Interviewer: How does a nanobody grip a mostly helical surface that mixes greasy side chains with charged ones? The target is the restriction system protein Mrr-like N-terminal domain-containing protein from a Crocinitomicaceae bacterium.

Target sequence: MDSREQLQKSLVCMSLKTFIMSVPKQEDAFYPLLDVLAHGKPMWYENMRKRAKEKHFMHLDSIDLIATHSNGQPLLLNRMGWAKINLCIAGFIRTPARDVVQITEAGLAIWKRGTCGWKDLHATAEWQQKMGSEMPK

Starting nanobody: EVQLVESGGGLVQAGGSLRLSCAASGSIVSISQVGWYRQAPGKQRVVVASIASDGDIDYSNSVKGRFTISRDNAKNTVYLQMNSLKPEDTAVYYCWLLTRSARAYWGQGTQVTVSS

The predicted pose of the binder on its target:
């Protein structure tokens, strides 16, 4: 294999790895979801994800069209779904009705800090209470 | 109903290594997160490491770079490789699993003791 062919194969491999790694993870979606909910009013779940994608992940539209989860849903949207579940457990978001989401006072407080990661979720009393209530005695 | 069974704890000298295992069995449904908590004597139970459903991994600052969490989905097993152990790592280590429906399951815990 000549040097040009080997270099070309290496560049293709790096491009695929960069593409896969560029899809945001759940943690990368925590703050964007809170941000689009920061107005404080209830929103439809689908609108929350759409606006988060538009405001914070616009550069990833082609990724949404290509990368899918095993259930057929775009990978980014699926990860936002898991992020919403975990934000609810931590008490930053609530679901006042089916398919409706709303930021809580705790969610607004963390939103004002400008970032939100796993450490913030795990540190909440709501998260620890949830985990403690189901721990064996 | 899900059962979690930890193994691999024990007594080790500072600087040593241990590998914890957590085998999950039962009616396992969509998993949101799996990981490890630890509780030192007289302290609050705290997260050590976790793997989310999308493979996203988080470590506490105190173990980052020394501990590695991994999983083997074929065996329904989660591992915690603990290197460069310190006396401050002495604790009961608990495996935990969180489902999509936000139900948490816990193992019974395994003691890790690091002597100086």

Designer: It must cover nonpolar surface without stranding polar groups. All structures here are computed rather than measured, as is every verdict on binding. Numbering runs sequentially along each chain. Substituted residues are always the binder's, and the partners they touch are the target's.

Interviewer: Take Asp56 to Ile in CDR2. The aspartate lies against Lys25 and hydrogen-bonds to Trp118 and the backbone of Glu27, despite that residue's like charge.

Designer: Predicted affinity is far lower than at the start, and no reliable binding arrangement emerges. Isoleucine's side chain cannot make those hydrogen bonds, which probably matters.

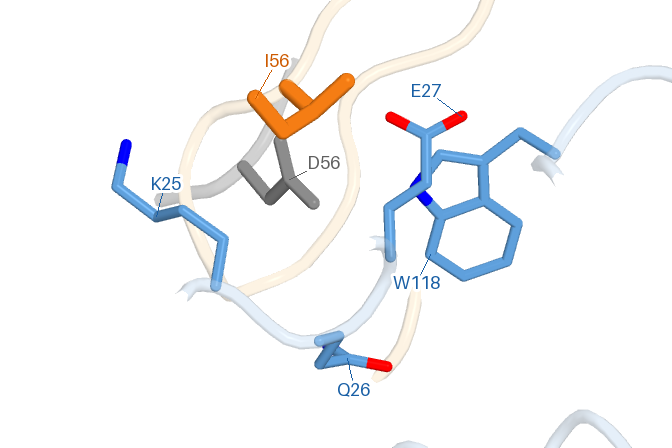
Asp56 to Ile near target Lys25, Glu27 and Trp118, with the old side chain gray, the new orange and target residues blue. In every panel, a dashed line is a polar contact in that particular model; the discussion ignores those that don't recur across predictions.

Interviewer: What about Ala102 to Gly in CDR3? Alanine touches Ile89, and its backbone hydrogen-bonds to Lys130.

Designer: That is inferior by the score, with an uncertain placement. In this version of the loop, the methyl group may supply packing or restraint.

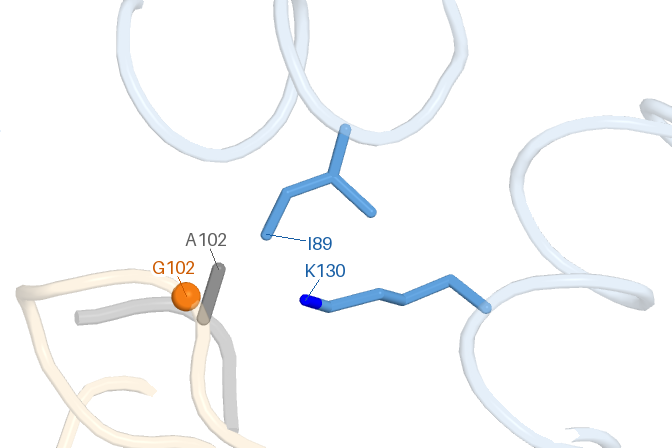
Ala102 to Gly near target Ile89 and Lys130.

Interviewer: And Asp56 to Thr, beside Lys25, Glu27 and Trp118?

Designer: Predicted affinity is lower, with no dependable pose. A hydroxyl seems a poor stand-in for the carboxylate.

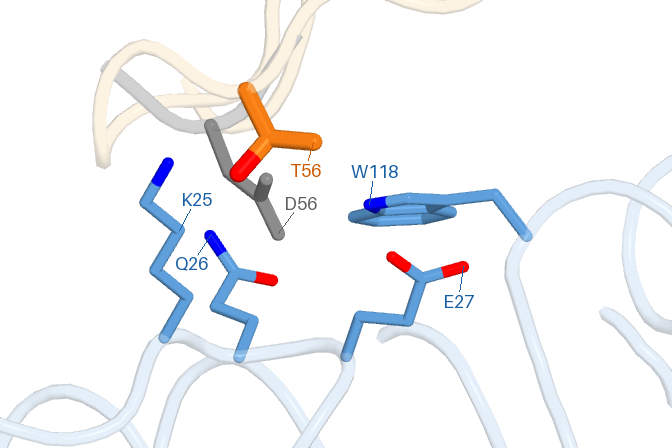
Asp56 to Thr near target Lys25, Glu27 and Trp118.

Interviewer: Next come Ile31 to Ser in CDR1, with Arg100 to Pro and Ala102 to Gly in CDR3. Ile31 grazes Trp82, Arg100 meets Trp82 and Ile85, and Ala102 meets Ile89 and Lys130.

Designer: Predicted affinity is far higher, making this the best design so far. The binder shifts: Pro100 rests on Trp82, while Ser31 and Gly102 make only light contact. Binder Gln33 leaves Trp118 for Trp82 and a hydrogen bond to Asn86. Glycine hurts alone, so context apparently matters, but no single substitution can be credited.

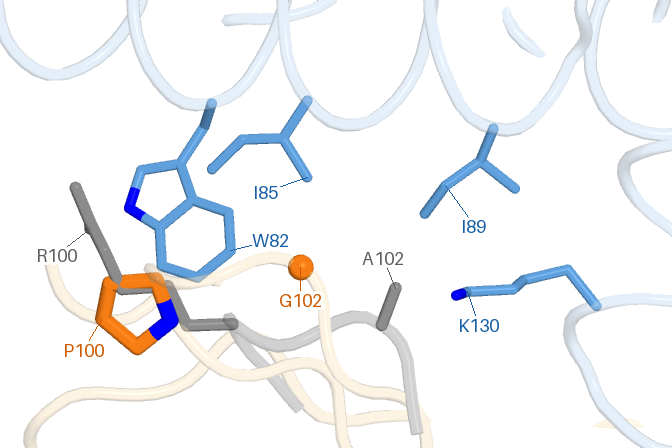
Ala102 to Gly and Arg100 to Pro near target Trp82, Ile85, Ile89 and Lys130.

Interviewer: On that design, what does Ala52 to Leu do? This CDR2 alanine only brushes Gln26.

Designer: It is superior by the score and carried forward. Leucine reaches Trp82, plausibly burying more of the ring, although binder Asp54 loses a backbone hydrogen bond to His69.

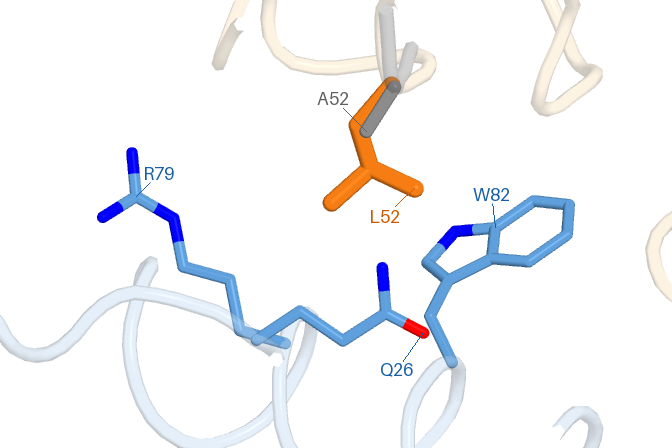
Ala52 to Leu near target Gln26, Arg79 and Trp82.

Interviewer: Now Ser53 to Asn, Ile57 to Gln and Asp58 to Ile in CDR2, plus Gly102 to Ser. Ser53 hydrogen-bonds to His69 and Trp82, and Ile57's backbone to Lys25. Asp58 pairs with Lys25 and touches Trp118, while Gly102 skims Ile85 and Lys130.

Designer: Predicted affinity is about unchanged, so none is kept. Asn53 bonds to His69 and Asn78, and Ser102's backbone to Lys130, but both links to Lys25 disappear. Gains and losses may cancel.

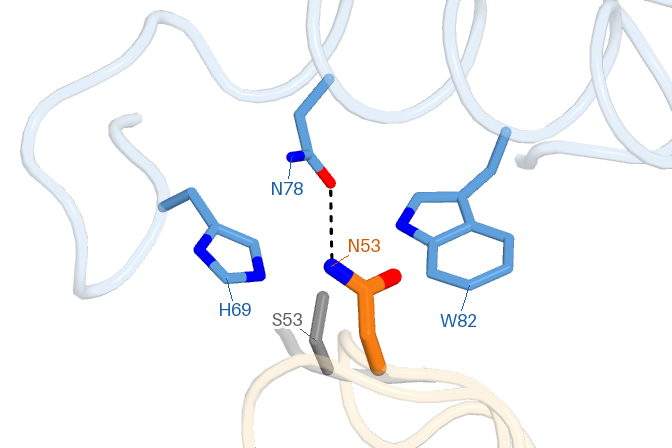
Ser53 to Asn near target His69, Asn78 and Trp82.

Interviewer: Consider Ser31 to Ala, Asp54 to Gly, Leu98 to Tyr and Ala104 to Leu. Ser31 grazes Trp82, and Asp54 forms a salt bridge with Arg79. In CDR3, Leu98 contacts Trp82, Ile85 and Ile89, and Ala104 contacts Met131.

Designer: The set is far inferior by the score and has no credible pose. Losing the salt bridge or crowding the nonpolar patch could be responsible.

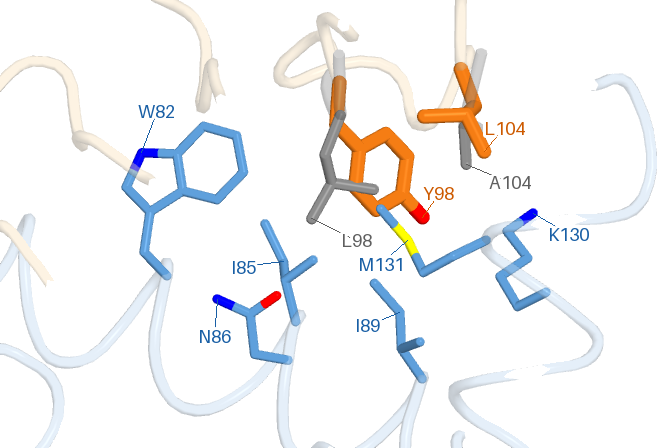
Leu98 to Tyr and Ala104 to Leu near target Trp82, Ile85, Ile89 and Met131.

Interviewer: How about Ser31 to Lys, Ser32 to Val and Asp56 to Thr? Both serines skim Trp82, while Asp56 now pairs with Lys25 and touches Arg79.

Designer: Predicted affinity is much lower, and the placement is unresolved. Thr56 is a suspect, given its earlier result, but the CDR1 substitutions may contribute.

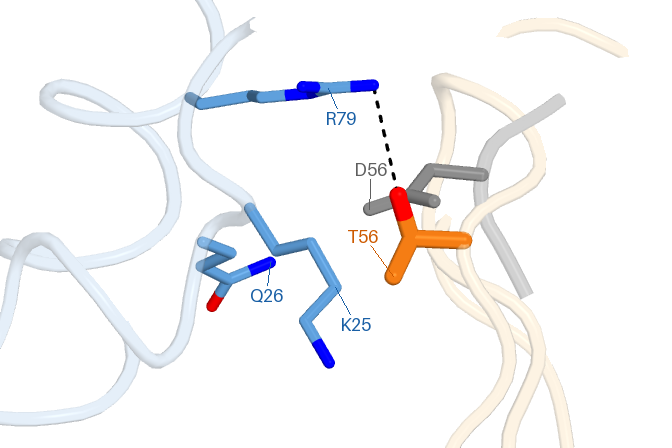
Asp56 to Thr near target Lys25, Gln26 and Arg79.

Interviewer: What of Asp54 to Glu? The aspartate sits against His69 and Leu75 and bridges to Arg79.

Designer: By the score, it is inferior. Glutamate keeps all those interactions, so the contacts do not explain the drop.

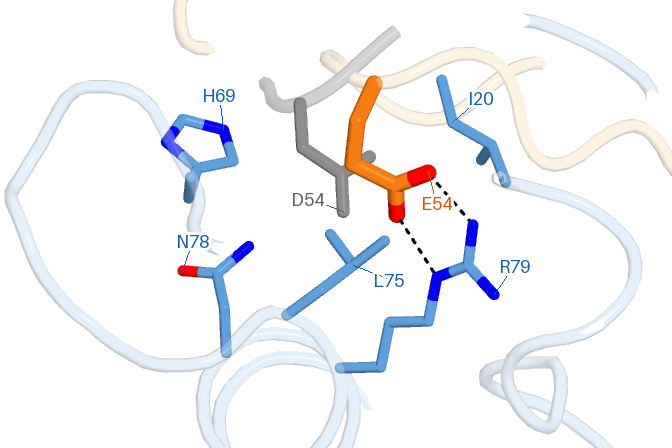
Asp54 to Glu near target His69, Leu75 and Arg79.

Interviewer: And Gln33 to Glu, where this CDR1 glutamine lies on Trp82 and hydrogen-bonds to Asn86?

Designer: Predicted affinity holds roughly level, and glutamine stays. Glutamate adds a hydrogen bond to Gln26, perhaps offset by the cost of stripping water from a charge.

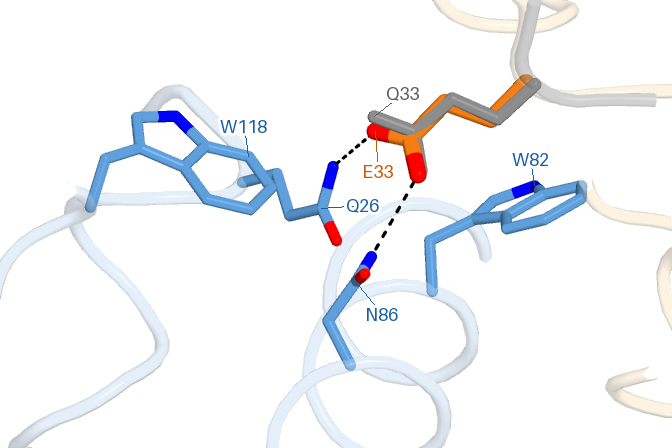
Gln33 to Glu near target Gln26, Trp82 and Asn86.

Interviewer: Another trial combines Ser53 to Gln, Asp54 to Val and Thr99 to Pro. Ser53 bonds to His69 and Trp82, Asp54 pairs with Arg79, and Thr99 in CDR3 brushes Trp82 and Ile85.

Designer: That is far inferior by the score. The binder moves, Gln53 leans on Arg79 and Trp82, and Val54 offers Arg79 only a backbone hydrogen bond. The missing charge pair may contribute.

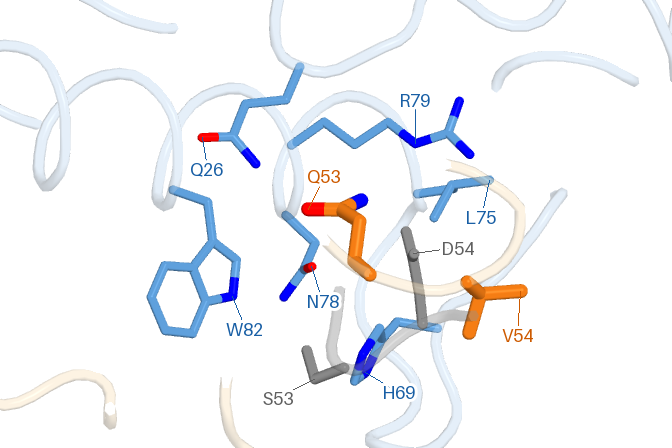
Ser53 to Gln and Asp54 to Val near target His69, Arg79 and Trp82.

Interviewer: What happens with Ser31 to Tyr, at the edge of Trp82?

Designer: The two are comparable by the score, so serine remains. Tyrosine also hardly reaches Trp82, suggesting a peripheral position.

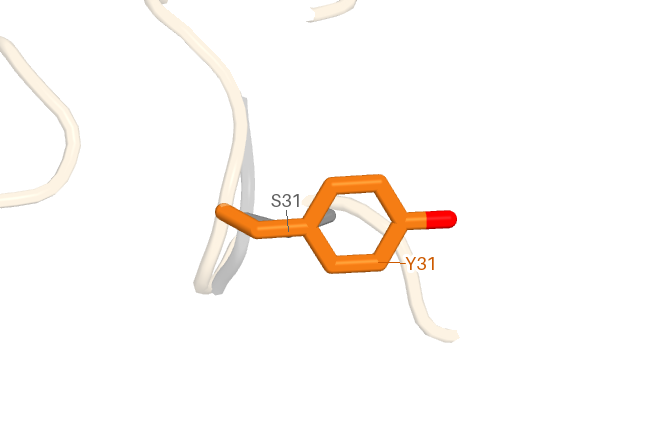
Ser31 to Tyr, with no target residue close enough to be drawn.

Interviewer: Take Leu52 to Arg, Ser53 to Ala, Asp56 to Glu and Pro100 to Tyr. Asp56 pairs with Lys25, and the other three contact Trp82.

Designer: Predicted affinity comes out far lower. In a shifted pose, Arg52 meets Trp118 and Tyr100 gains contacts, including a hydrogen bond to Gln73, but Glu56 scarcely reaches Lys25. Disruption around CDR2 may outweigh the gains.

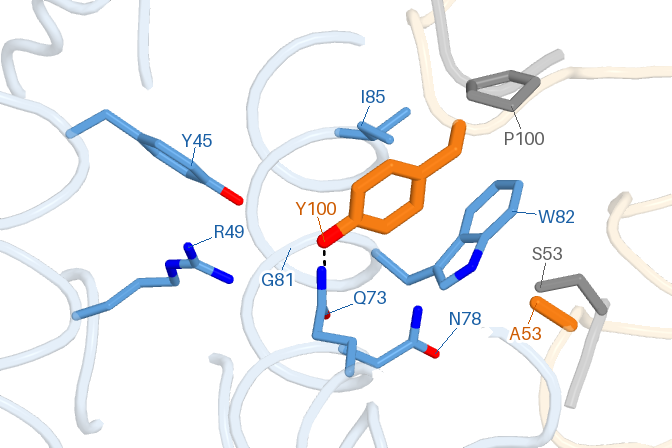
Pro100 to Tyr and Ser53 to Ala near target Gln73, Gly81, Trp82 and Ile85.

Interviewer: Then Ser31 to Thr, Asp54 to Gly, Leu98 to Tyr and Pro100 to Tyr? Ser31 grazes Trp82, Leu98 and Pro100 press against it, and Asp54 bridges to Arg79.

Designer: They are much inferior by the score, with no trustworthy pose. Gly54 and Tyr98 recur from an earlier poor combination, casting suspicion on both without separating them.

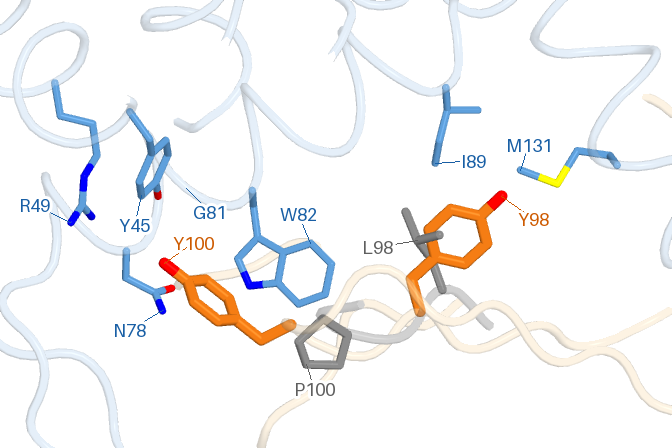
Pro100 to Tyr and Leu98 to Tyr near target Trp82, Ile89 and Met131.

Interviewer: What about Asp56 to Gly, where aspartate contacts Lys25 and Arg79?

Designer: Predicted affinity is lower. Glycine merely brushes Arg79, and target Lys25 loses both this salt bridge and its hydrogen bond to binder Ile57. Those losses are the likely cost.

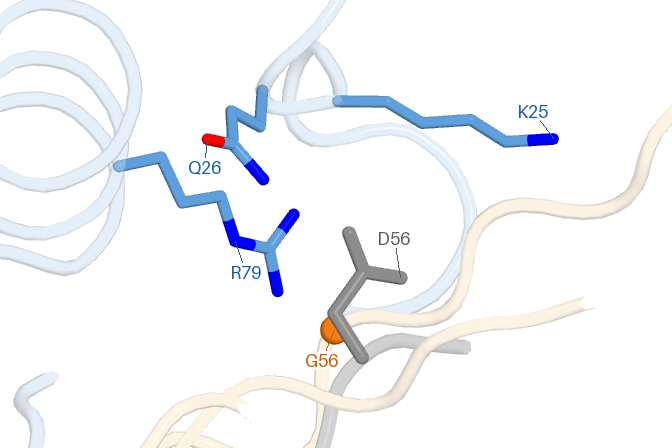
Asp56 to Gly near target Lys25, Gln26 and Arg79.

Interviewer: Now Ser31 to Gly, Leu52 to Phe, Asp56 to Glu and Asp58 to Asn. Ser31 skims Trp82, Leu52 rests on it, and both aspartates pair with Lys25.

Designer: This variant is inferior by the score. Phe52 contacts Trp118 instead, and Glu56 bonds to the Gln26 backbone. Neither salt bridge survives, which may explain part of the decline.

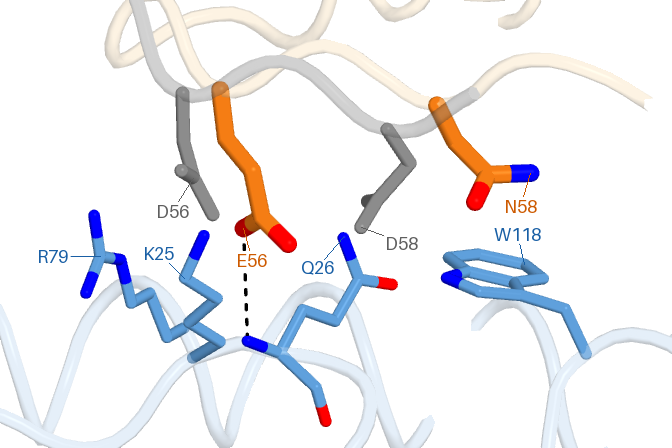
Asp56 to Glu and Asp58 to Asn near target Lys25, Gln26 and Trp118.

Interviewer: Consider Gln33 to Glu, Leu52 to Ile, Ser53 to Asp and Asp54 to Glu. The first three positions contact Trp82, with Gln33 also bonding to Asn86 and Ser53 to His69. Asp54 pairs with Arg79.

Designer: Predicted affinity is higher than for the best design so far, and all four are kept. Glu33 bonds to Gln26 and Asn86, and Ile52 fits against Gln26, Arg79 and Trp82. Asp53 takes over the Arg79 salt bridge, leaving Glu54 just touching Ile20 and Met21. Neither glutamate helps alone, so the benefit presumably involves the other substitutions or their combination.

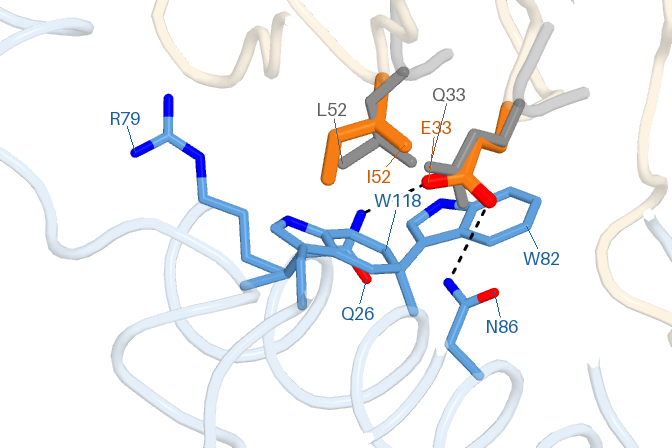
Gln33 to Glu and Leu52 to Ile near target Gln26, Arg79, Trp82 and Asn86.

Interviewer: And Glu54 to Tyr, Gly55 to Pro, Leu98 to Met and Pro100 to Val? The first two lightly touch Ile20 and Met21. Leu98 contacts Trp82 and Ile89, and Pro100 contacts Trp82.

Designer: The result is far inferior by the score. Met98 and Val100 retain the packing, Tyr54 and Pro55 make only glancing contact, and binder Ile52 loses Gln26. These small differences leave so large a drop unexplained.

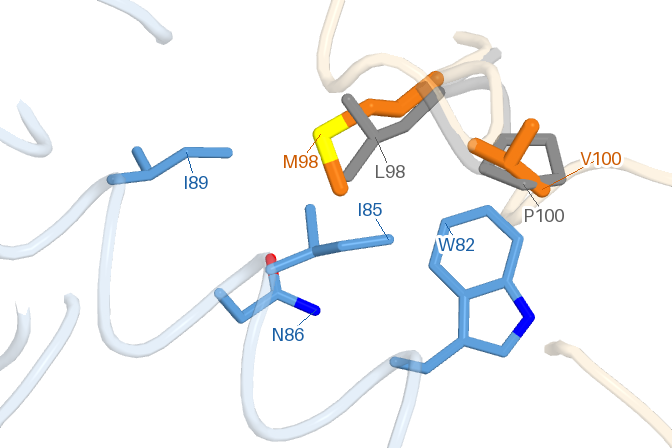
Leu98 to Met and Pro100 to Val near target Trp82, Ile85 and Ile89.

Interviewer: Which design is best overall?

Designer: The one carrying Ser31, Glu33, Ile52, Asp53, Glu54, Pro100 and Gly102. Its predicted affinity is far higher than the starting nanobody's, and its interface is confidently modelled.

Its sequence: EVQLVESGGGLVQAGGSLRLSCAASGSIVSSSEVGWYRQAPGKQRVVVASIIDEGDIDYSNSVKGRFTISRDNAKNTVYLQMNSLKPEDTAVYYCWLLTPSGRAYWGQGTQVTVSS

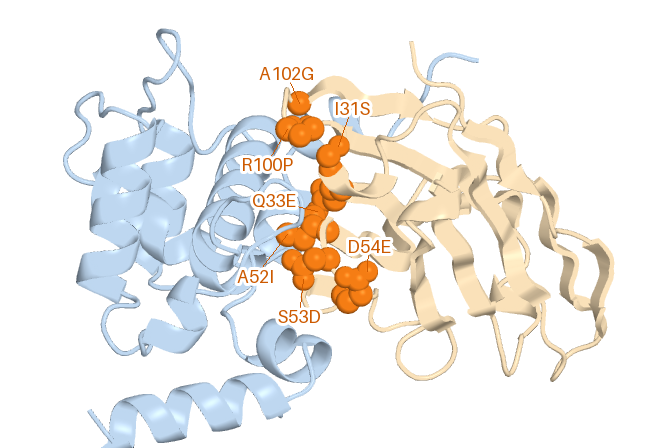
The final complex, with the target pale blue, the binder pale orange and side chains that differ from the start as orange spheres.

Interviewer: So what does this target want from a binder?

Designer: The predictions favor aliphatic side chains around target Trp82, supplied by binder Ile52, Leu98 and Pro100, with glutamine or glutamate at 33 bonding to target Asn86. They also favor an acidic CDR2 facing target Lys25 and Arg79, with aspartate at 56 and another at 53 or 54. Binder Tyr37, Arg45, Tyr94, Trp96 and Trp106 cover target Met131 and Met135, though no trial varies them.

They argue against replacing Asp56, or introducing Gly102 or Glu54 alone. More tentatively, since the evidence comes from combined substitutions, they disfavor tyrosine at 98 or 100, arginine or phenylalanine at 52, and leaving both 53 and 54 without an acid.